Client: Which surface of the target does this antibody cover?

Consultant: It covers a helix of the bacterial phosphoribosylformylglycinamidine synthase subunit PurS, the loop after that helix, and part of a loop near the N-terminus. The helix presents several acidic and polar side chains, while the loops offer a more hydrophobic patch.

Client: Here is the target: MPQVVVDVVLKPEISDPQGQAVLGALGRLGHTQVTGVRQGKHFVLDVEGSLSRADLEQIAETLLANPVIEDVELHLPTD

And here is the starting Fv: VH: EVQLQQSGPVLVKPGASVKISCKASGYTSKSKLVHWVRQSNGKSLEWIGRIFSGTDNTSYKHNFKDKASLTVDKSSSTAYMELHSLTSEDSAVYYCARLWVVYWGQGTTLTVSS VL: QAVVTQESALTTSPGETVTLTCRSSTGALTFGQTFNWVQEKPDHLFTGLIAGDTYRLPGVPARFSGSLIGDKAALTITGAQTEDEAIYFCALVSGGGAVFGGGTKLTVL

Modelled complex:
């Protein structure tokens, strides 16, 4: 079954409170060489049939990502 | 600076149709999702519908299903809303909006007068 | 179906903290939904303030902040200024549509 991957990350200019919380925890654990953490979402879609790039872009922009604050990277199945 | 530019004000008679344009530039032109909203009585906002330019997929609020038709010219990054069978109750300011209704055009005033 | 409710008007003074609220009749948000806040100033000028419930947009003054607890969104202006006198709309938004509140007229005296 083909898999389509959608990676969603915050735009660089957008604050990441979850990443900051993780960074704080790393510091408390002694990993002070880590100076930044940013997290994102990784969606794996199991697709029956085919899904065009345009359909996938629509799914991403209408449901998976908030385009105001997030960037999307699409990974279609290899040919 | 305005990144969504709408067509100018329109005065029409009842029963007419009108087509309002919304051209995107810069940051907002990367988004393919265009929403349309109207403001009646100087305060109330109503969502009308939206179009995804990549697929031309549309969705409308139920009471606008037969009132509005949304299209996009992808080559010019211009969205259009055609309004049909206008009545005086359709007089309002109409807006296009992008990026999940965060960036707004300047509005298009529609006056339907008998 | 959803009804989004806001205060119709609030009055504050320069330097005070004021909180505008927004609530959906359908309860807590579902996946893909957010509350967004937009400001309307004279001559129909709409400016986005908060997206994704809590994220202040670039260029928006730091005195504006958004929060969401359950079905209740809030816009807080910490240290209100006279230029903040405006109408503030919240919207329950997804990629599939939006439902607007009635707007809160904020007066700064």
């Amino acid at each position: 079954m083909p898999q389509v991957v959608v990676d969603v990350v915050l735009k660089p200019e957008i604050s990441d409170p979850q990443g900051q919380a993780v960074l704080g925890a790393l510091g408390r654990l002694g990993h002070t060489q880590v100076t930044g953490v940013r997290q994102g979402k990784h969606f794996v879609l199991d697709v029956e049939g085919s899904l065009s790039r345009a359909d996938l872009e629509q799914i991403a922009e209408t449901l998976l990502a908030n385009p105001v604050i997030e960037d999307v990277e699409l990974h279609l199945p290899t040919d | 600076e305005v990144q969504l530019q709408q067509s100018g004000p329109v005065l029409v008679k009842p029963g007419a149709s009108v087509k309002i344009s919304c051209k995107a530039s810069g940051y907002t032109s990367k988004s393919k999702l265009v929403h349309w909203v109207r403001q009646s009585n100087g305060k109330s906002l109503e969502w009308i519908g939206r179009i995804f330019s990549g697929t031309d997929n549309t969705s409308y609020k139920h009471n606008f299903k037969d009132k509005a038709s949304l299209t996009v010219d992808k080559s010019s990054s211009t969205a259009y809303m055609e309004l049909h069978s206008l009545t005086s109750e359709d007089s309002a300011v109409y807006y296009c909006a992008r990026l999940w209704v965060v960036y707004w055009g300047q509005g298009t005033t529609l006056t339907v007068s008998s | 179906q959803a009804v989004v409710t806001q205060e119709s008007a609030l009055t504050t003074s320069p330097g005070e903290t004021v909180t505008l609220t927004c609530r959906s009749s359908t309860g807590a948000l579902t996946f893909g939904q957010t509350f967004n806040w937009v400001q309307e100033k004279p001559d129909h000028l709409f400016t986005g303030l908060i997206a994704g419930d809590t994220y202040r947009l670039p260029g928006v003054p730091a005195r504006f902040s958004g929060s969401l607890i359950g079905d209740k969104a809030a816009l807080t202006i910490t240290g209100a200024q006279t230029e903040d006198e405006a109408i503030y709309f919240c919207a329950l938004v997804s990629g599939g549509g939006a439902v607007f509140g009635g707007g809160t007229k904020l007066t700064v005296l």

Consultant: All structures and binding outcomes here are computed, not measured. Antibody residues carry a VH or VL label, and the rest belong to PurS. Numbering is sequential along each chain and follows no antibody scheme.

Client: What does VL p.Gly32Val do to the starting design?

Consultant: Computed binding is essentially unchanged. In CDR-L1, glycine only grazes Leu63, whereas valine rests against Leu63 and Leu64. However, VL Phe31 loses its own contact with Leu63, so gain and loss may cancel. The starting design remains the current lead.

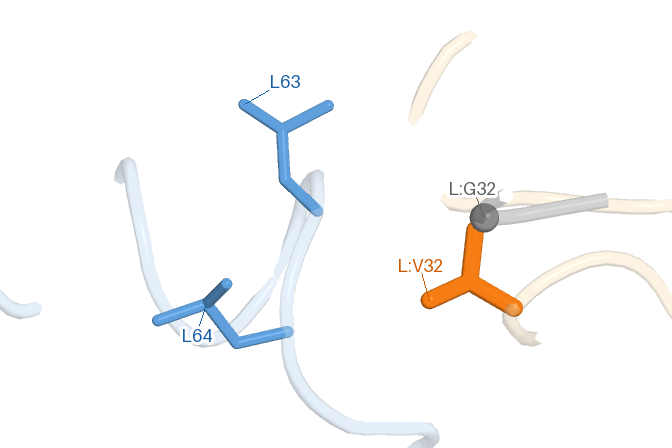
VL p.Gly32Val beside Leu63 and Leu64, with the old side chain gray, the new one orange and target residues blue. Here and below, any dashes link polar atoms that lie close in one sampled model; the discussion ignores those that don't recur across predictions.

Client: How about VH p.Thr55Ser with VH p.Trp100Tyr?

Consultant: That design ranks worse. In the current lead, VH Thr55 touches Ala54 and hydrogen-bonds to Gln58, while VH Trp100 in CDR-H3 bonds to the Glu61 backbone and lies against Asn66 and Pro67. The variant cannot be placed reliably, so its contacts are unknown.

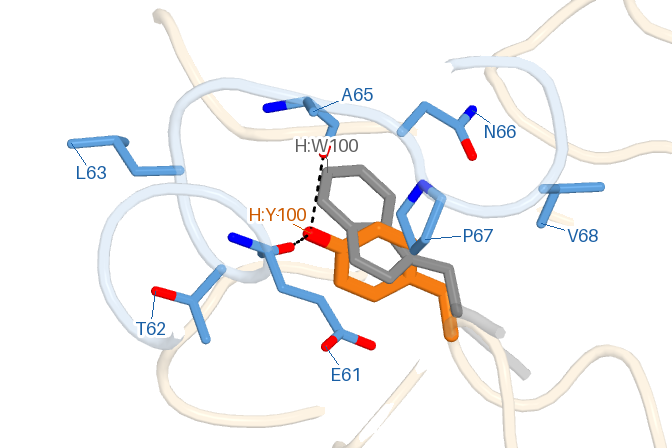
VH p.Trp100Tyr with target Glu61, Asn66, Pro67 and their neighbours.

Client: And VL p.Gly95Tyr?

Consultant: It is predicted to diminish binding. This CDR-L3 glycine forms a backbone-to-backbone hydrogen bond with Thr62. Tyrosine replaces that with packing against Thr62 and Leu63, and VL Tyr55 picks up Leu10. The added contacts apparently fail to repay the lost bond, which may need glycine's close approach.

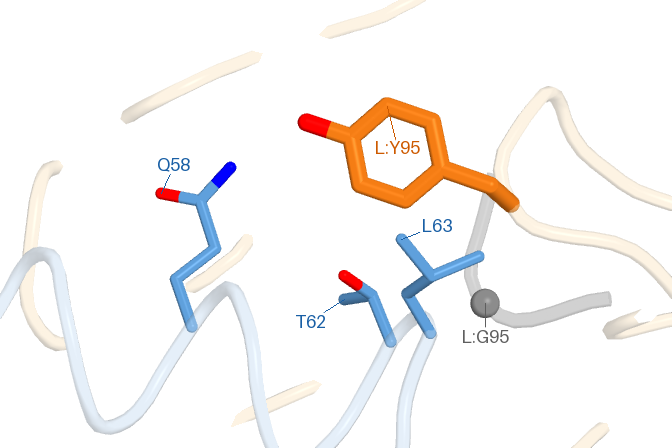
VL p.Gly95Tyr near target Gln58, Thr62 and Leu63, with the old binder laid onto the new pose.

Client: What happens with VL p.Phe31Met and VL p.Tyr55Thr?

Consultant: Computed binding goes down. Two aromatic rings leave hydrophobic partners: VL Phe31 meets Phe43 and Leu63, and VL Tyr55 in CDR-L2 meets Ile14 and Ile69. Lost packing is a plausible cause, but there is no trustworthy pose to confirm it.

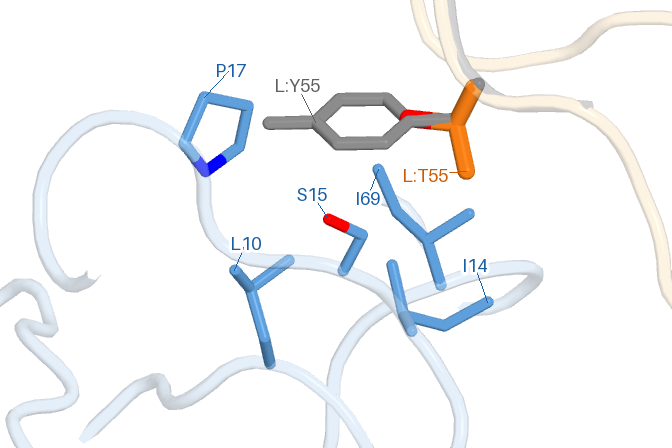
VL p.Tyr55Thr with target Leu10, Ile14, Ser15, Pro17 and Ile69.

Client: Suppose VH p.Gly54Ile comes with VL p.Tyr55Trp.

Consultant: The pair is predicted to destabilize the complex. VH Ile54 leans on Ala54 and Glu57, where glycine hardly reaches Ala54, and VL Trp55 adds Val68 to the tyrosine's partners. Meanwhile VH Lys32 loses its salt bridge to Glu57. Leaving that acid beside a nonpolar group may be costly, though the larger ring could also be responsible.

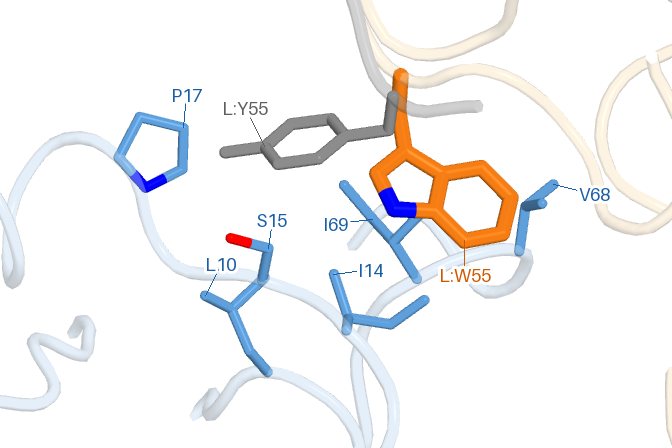
VL p.Tyr55Trp among target residues including Ile14, Val68 and Ile69.

Client: What about VH p.Leu33Phe plus VL p.Thr34Ser?

Consultant: This ranks worse than the current lead. VH Phe33 in CDR-H1 touches Glu61 and Thr62 just as leucine does, and VL residue 34 only skims Asn66 either way. The contacts don't explain the drop.

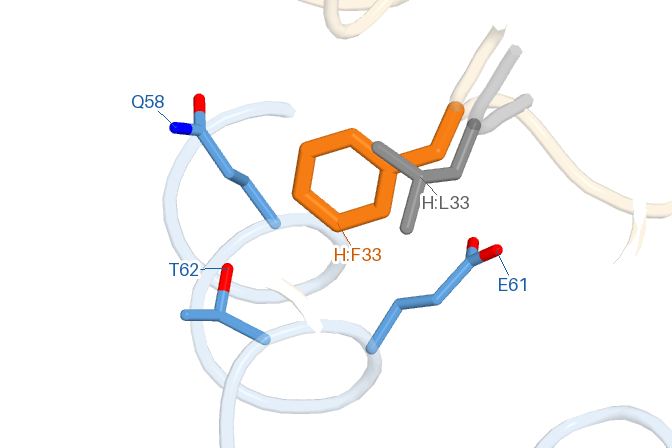
VH p.Leu33Phe beside target Gln58, Glu61 and Thr62.

Client: And VH p.Gly54Arg with VL p.Gly32Asn?

Consultant: Computed binding goes up, and this becomes the current lead. Both glycines make only marginal contact. VH Arg54 in CDR-H2 now lies against Ala54 and forms a salt bridge with Glu57, as VH Lys32 loses its own. VL Asn32 hydrogen-bonds to the backbone of Leu63 and Leu64. Unlike isoleucine, arginine gives the acid a replacement partner, and an amide suits exposed backbone, but the credit can't be divided between the substitutions.

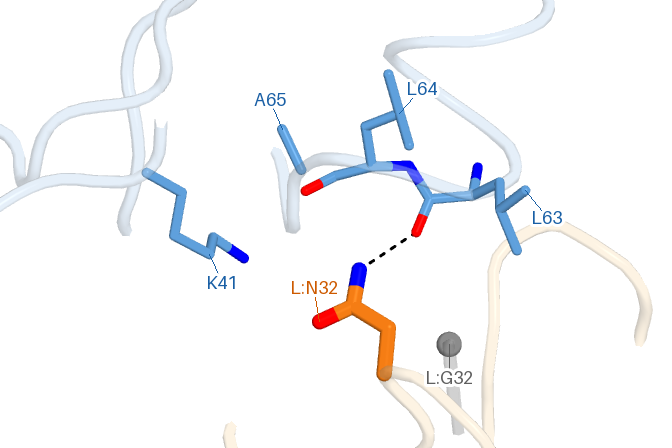
VL p.Gly32Asn with target Lys41, Leu63, Leu64 and Ala65.

Client: From there, what do VH p.Phe52Met and VH p.Trp100Tyr do?

Consultant: The design ranks far worse. In the current lead, VH Phe52 spans Glu57, Gln58 and Glu61 on the helix, and VH Trp100 covers Ala65 through Pro67 while bonding to the Glu61 backbone. No dependable pose emerges, so poorer coverage of those surfaces is only an inference.

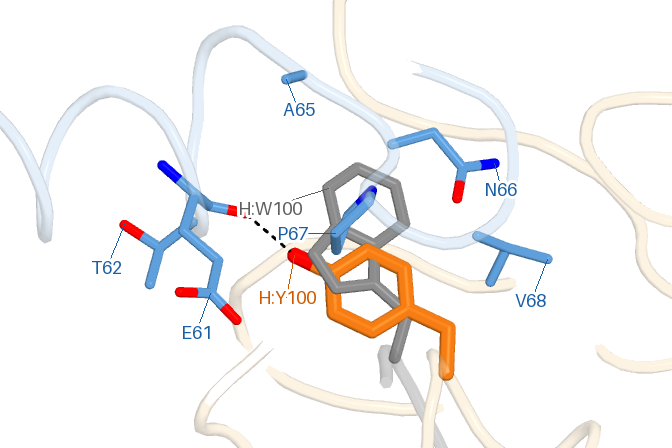
VH p.Trp100Tyr near target Glu61, Thr62 and Ala65 through Val68.

Client: What does VH p.Trp100Val do alone?

Consultant: It is predicted to diminish binding. Valine keeps no consistent contact with PurS, giving up both the backbone hydrogen bond and the loop packing. This isolates the position and suggests that the indole's reach and hydrogen-bond donor matter.

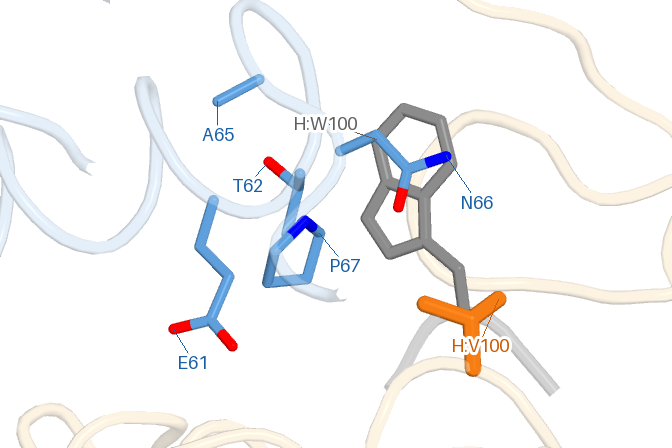
VH p.Trp100Val with target Glu61, Thr62, Ala65, Asn66 and Pro67.

Client: How does VH p.Arg54Ser fare with VL p.Tyr55Thr?

Consultant: Computed binding goes down sharply. Serine cannot reproduce the VH Arg54 salt bridge to Glu57, and threonine is probably too short to cover Ile14, Val68 and Ile69 as VL Tyr55 now does. That reasoning rests on the old contacts, because the new arrangement is uncertain.

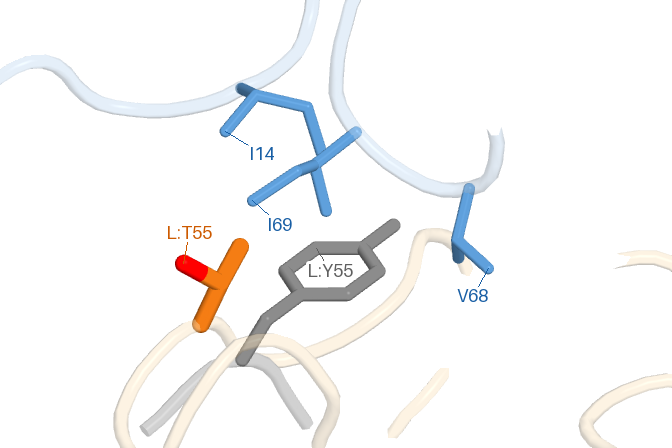
VL p.Tyr55Thr beside target Ile14, Val68 and Ile69.

Client: And VH p.Asn57His?

Consultant: It ranks about level with the current lead. Both residues touch Gln58 and hydrogen-bond to it from CDR-H2, so histidine seems able to do the same polar job. Asparagine is kept.

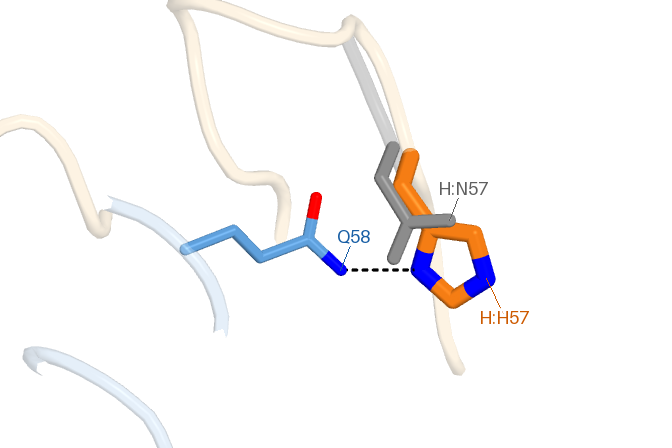
VH p.Asn57His next to target Gln58.

Client: What about VL p.Tyr55Leu?

Consultant: That is predicted to destabilize the complex. Leucine retains Ile14 and Ile69 but misses Val68, and VH Trp100 loses touch with Ala65. Hydrophobicity alone seems insufficient, and tyrosine's particular shape may fit this patch better.

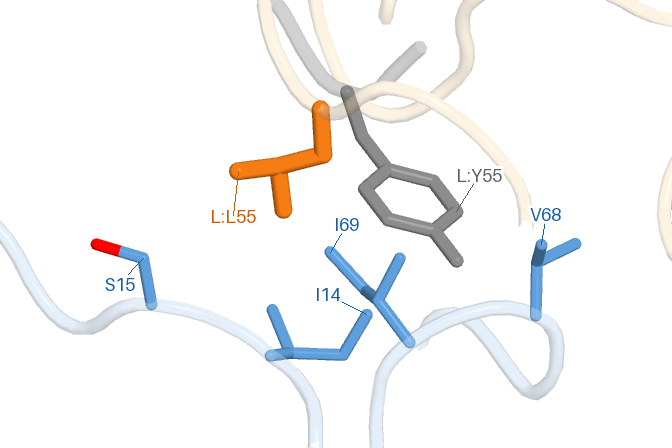
VL p.Tyr55Leu with target Ile14, Ser15, Val68 and Ile69.

Client: What follows from VH p.Ser31Leu and VH p.Phe52Leu?

Consultant: A far worse ranking. Leucine's side chain cannot make the hydrogen bond from VH Ser31 to Glu61, and the flat VH Phe52 ring leaves the helix. Either loss could matter, and the variant's position on PurS is too uncertain to say more.

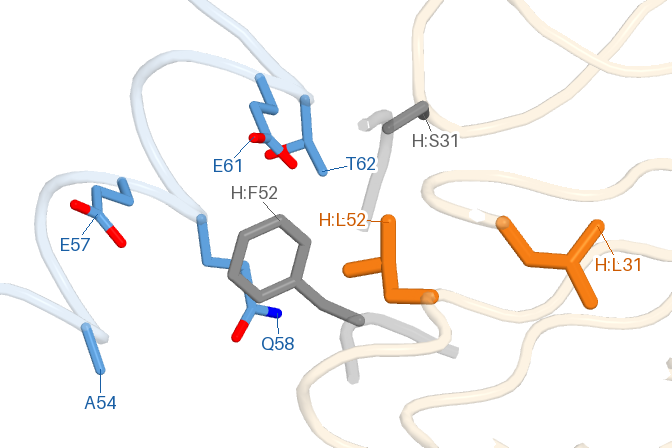
VH p.Phe52Leu and VH p.Ser31Leu with target Ala54, Glu57, Gln58, Glu61 and Thr62.

Client: And VH p.Leu99Phe?

Consultant: This substitution is predicted to boost binding and joins the current lead. Leucine in CDR-H3 touches only Pro67, whereas phenylalanine reaches Val68 too. Broader coverage of the hydrophobic loop seems to outweigh a lost contact between VH Leu33 and Thr62.

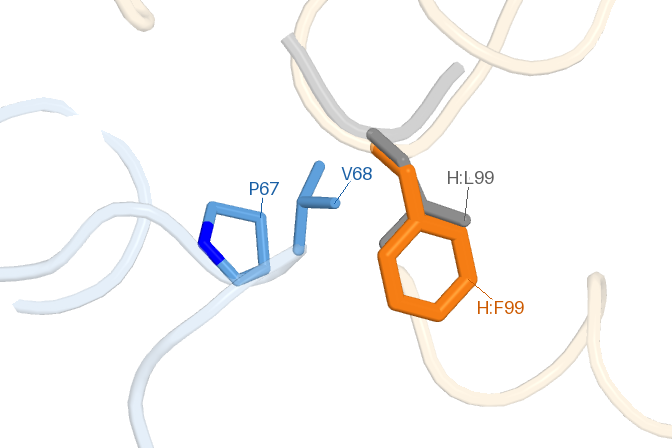
VH p.Leu99Phe beside target Pro67 and Val68.

Client: How about VH p.Thr55Tyr together with VL p.Phe31Ser?

Consultant: They are predicted to destabilize the complex greatly. VH Thr55 fits against Ala54 and bonds to Gln58, while VL Phe31 now contacts Phe43, Leu63 and Leu64. Tyrosine might crowd the helix and serine might uncover the hydrophobic patch, but no reliable pose shows either effect.

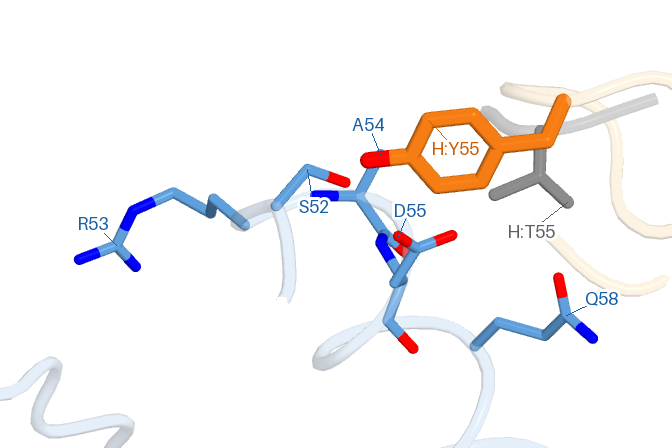
VH p.Thr55Tyr near target Ala54, Asp55 and Gln58, with the variant laid onto the earlier design's pose.

Client: What of VH p.Phe52Val with VL p.Leu57Glu?

Consultant: Computed binding goes down steeply. Valine removes the ring lying across Glu57, Gln58 and Glu61, and glutamate introduces a charge where VL Leu57 brushes nonpolar Val68. Both are plausible liabilities, although the new contacts remain unresolved.

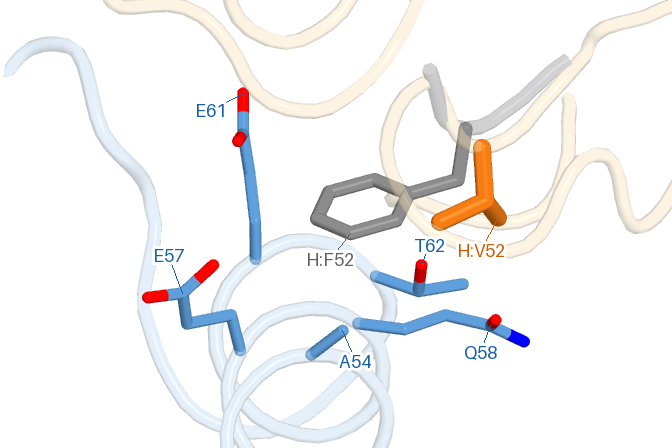
VH p.Phe52Val near target Glu57, Gln58 and Glu61, with the variant superimposed on the earlier design's pose.

Client: And VL p.Gly52Ser with VL p.Gly96Leu?

Consultant: Together they are predicted to stabilize the complex, and both are kept. VL Gly52 scarcely meets Asn66, but serine there rests on Ile69. In CDR-L3, VL Gly96 just grazes Thr62, but leucine packs against Thr62 and Leu63. VL Asn32 gives up its bond to the Leu64 backbone. Filling unused space probably compensates, though neither substitution is assessed alone.

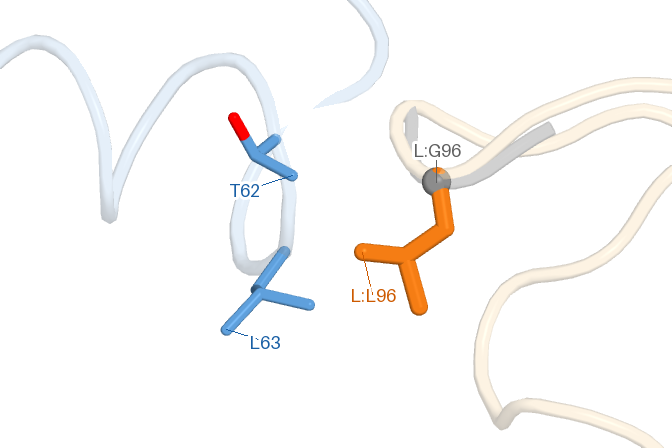
VL p.Gly96Leu beside target Thr62 and Leu63.

Client: Which design is best overall?

Consultant: That one, which ranks far better than the start and has a confidently predicted interface. It carries VH p.Gly54Arg, VH p.Leu99Phe, VL p.Gly32Asn, VL p.Gly52Ser and VL p.Gly96Leu.

Its sequence is: VH: EVQLQQSGPVLVKPGASVKISCKASGYTSKSKLVHWVRQSNGKSLEWIGRIFSRTDNTSYKHNFKDKASLTVDKSSSTAYMELHSLTSEDSAVYYCARFWVVYWGQGTTLTVSS VL: QAVVTQESALTTSPGETVTLTCRSSTGALTFNQTFNWVQEKPDHLFTGLIASDTYRLPGVPARFSGSLIGDKAALTITGAQTEDEAIYFCALVSGLGAVFGGGTKLTVL

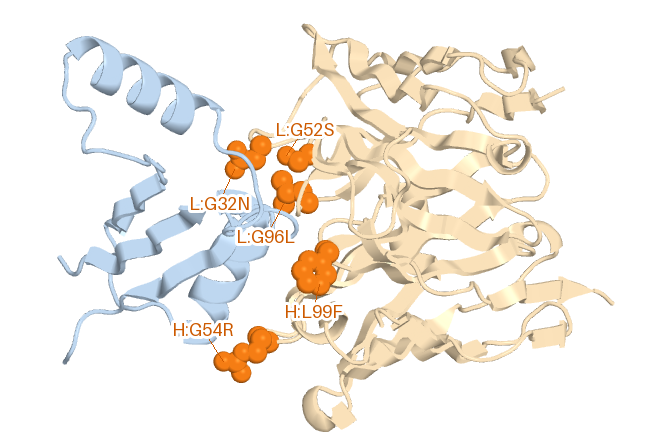
The whole final complex, with the target pale blue, the binder pale orange and side chains that differ from the start as orange spheres.

Client: So what does this target want from a binder?

Consultant: Along the helix, the predictions favor an aromatic ring surrounded by polar partners. VH Phe52 lies across the surface, VH Arg54 pairs with Glu57, VH Ser31 bonds to Glu61, and Gln58 bonds to VH Thr55 and to asparagine or histidine at VH 57. Every design replacing VH Phe52 ranks far worse, though each carries a second substitution.

Over the loops, they favor the broad rings of VH Phe99, VH Trp100 and VL Tyr55, each supported by a single substitution. At the helix's end, they favor backbone hydrogen bonds from VL Gly95 and VL Asn32, flanked by nonpolar VL Phe31 and VL Leu96. Of those, only the glycine is examined by a substitution that isolates it.

The predictions argue against shrinking the interface aromatics or trading the VL Gly95 backbone bond for bulk, and possibly against leaving Glu57 without a positive partner. Glycines that hardly reach PurS look like the best places to build, provided the new side chain suits the surface opposite and adds more than its neighbours lose.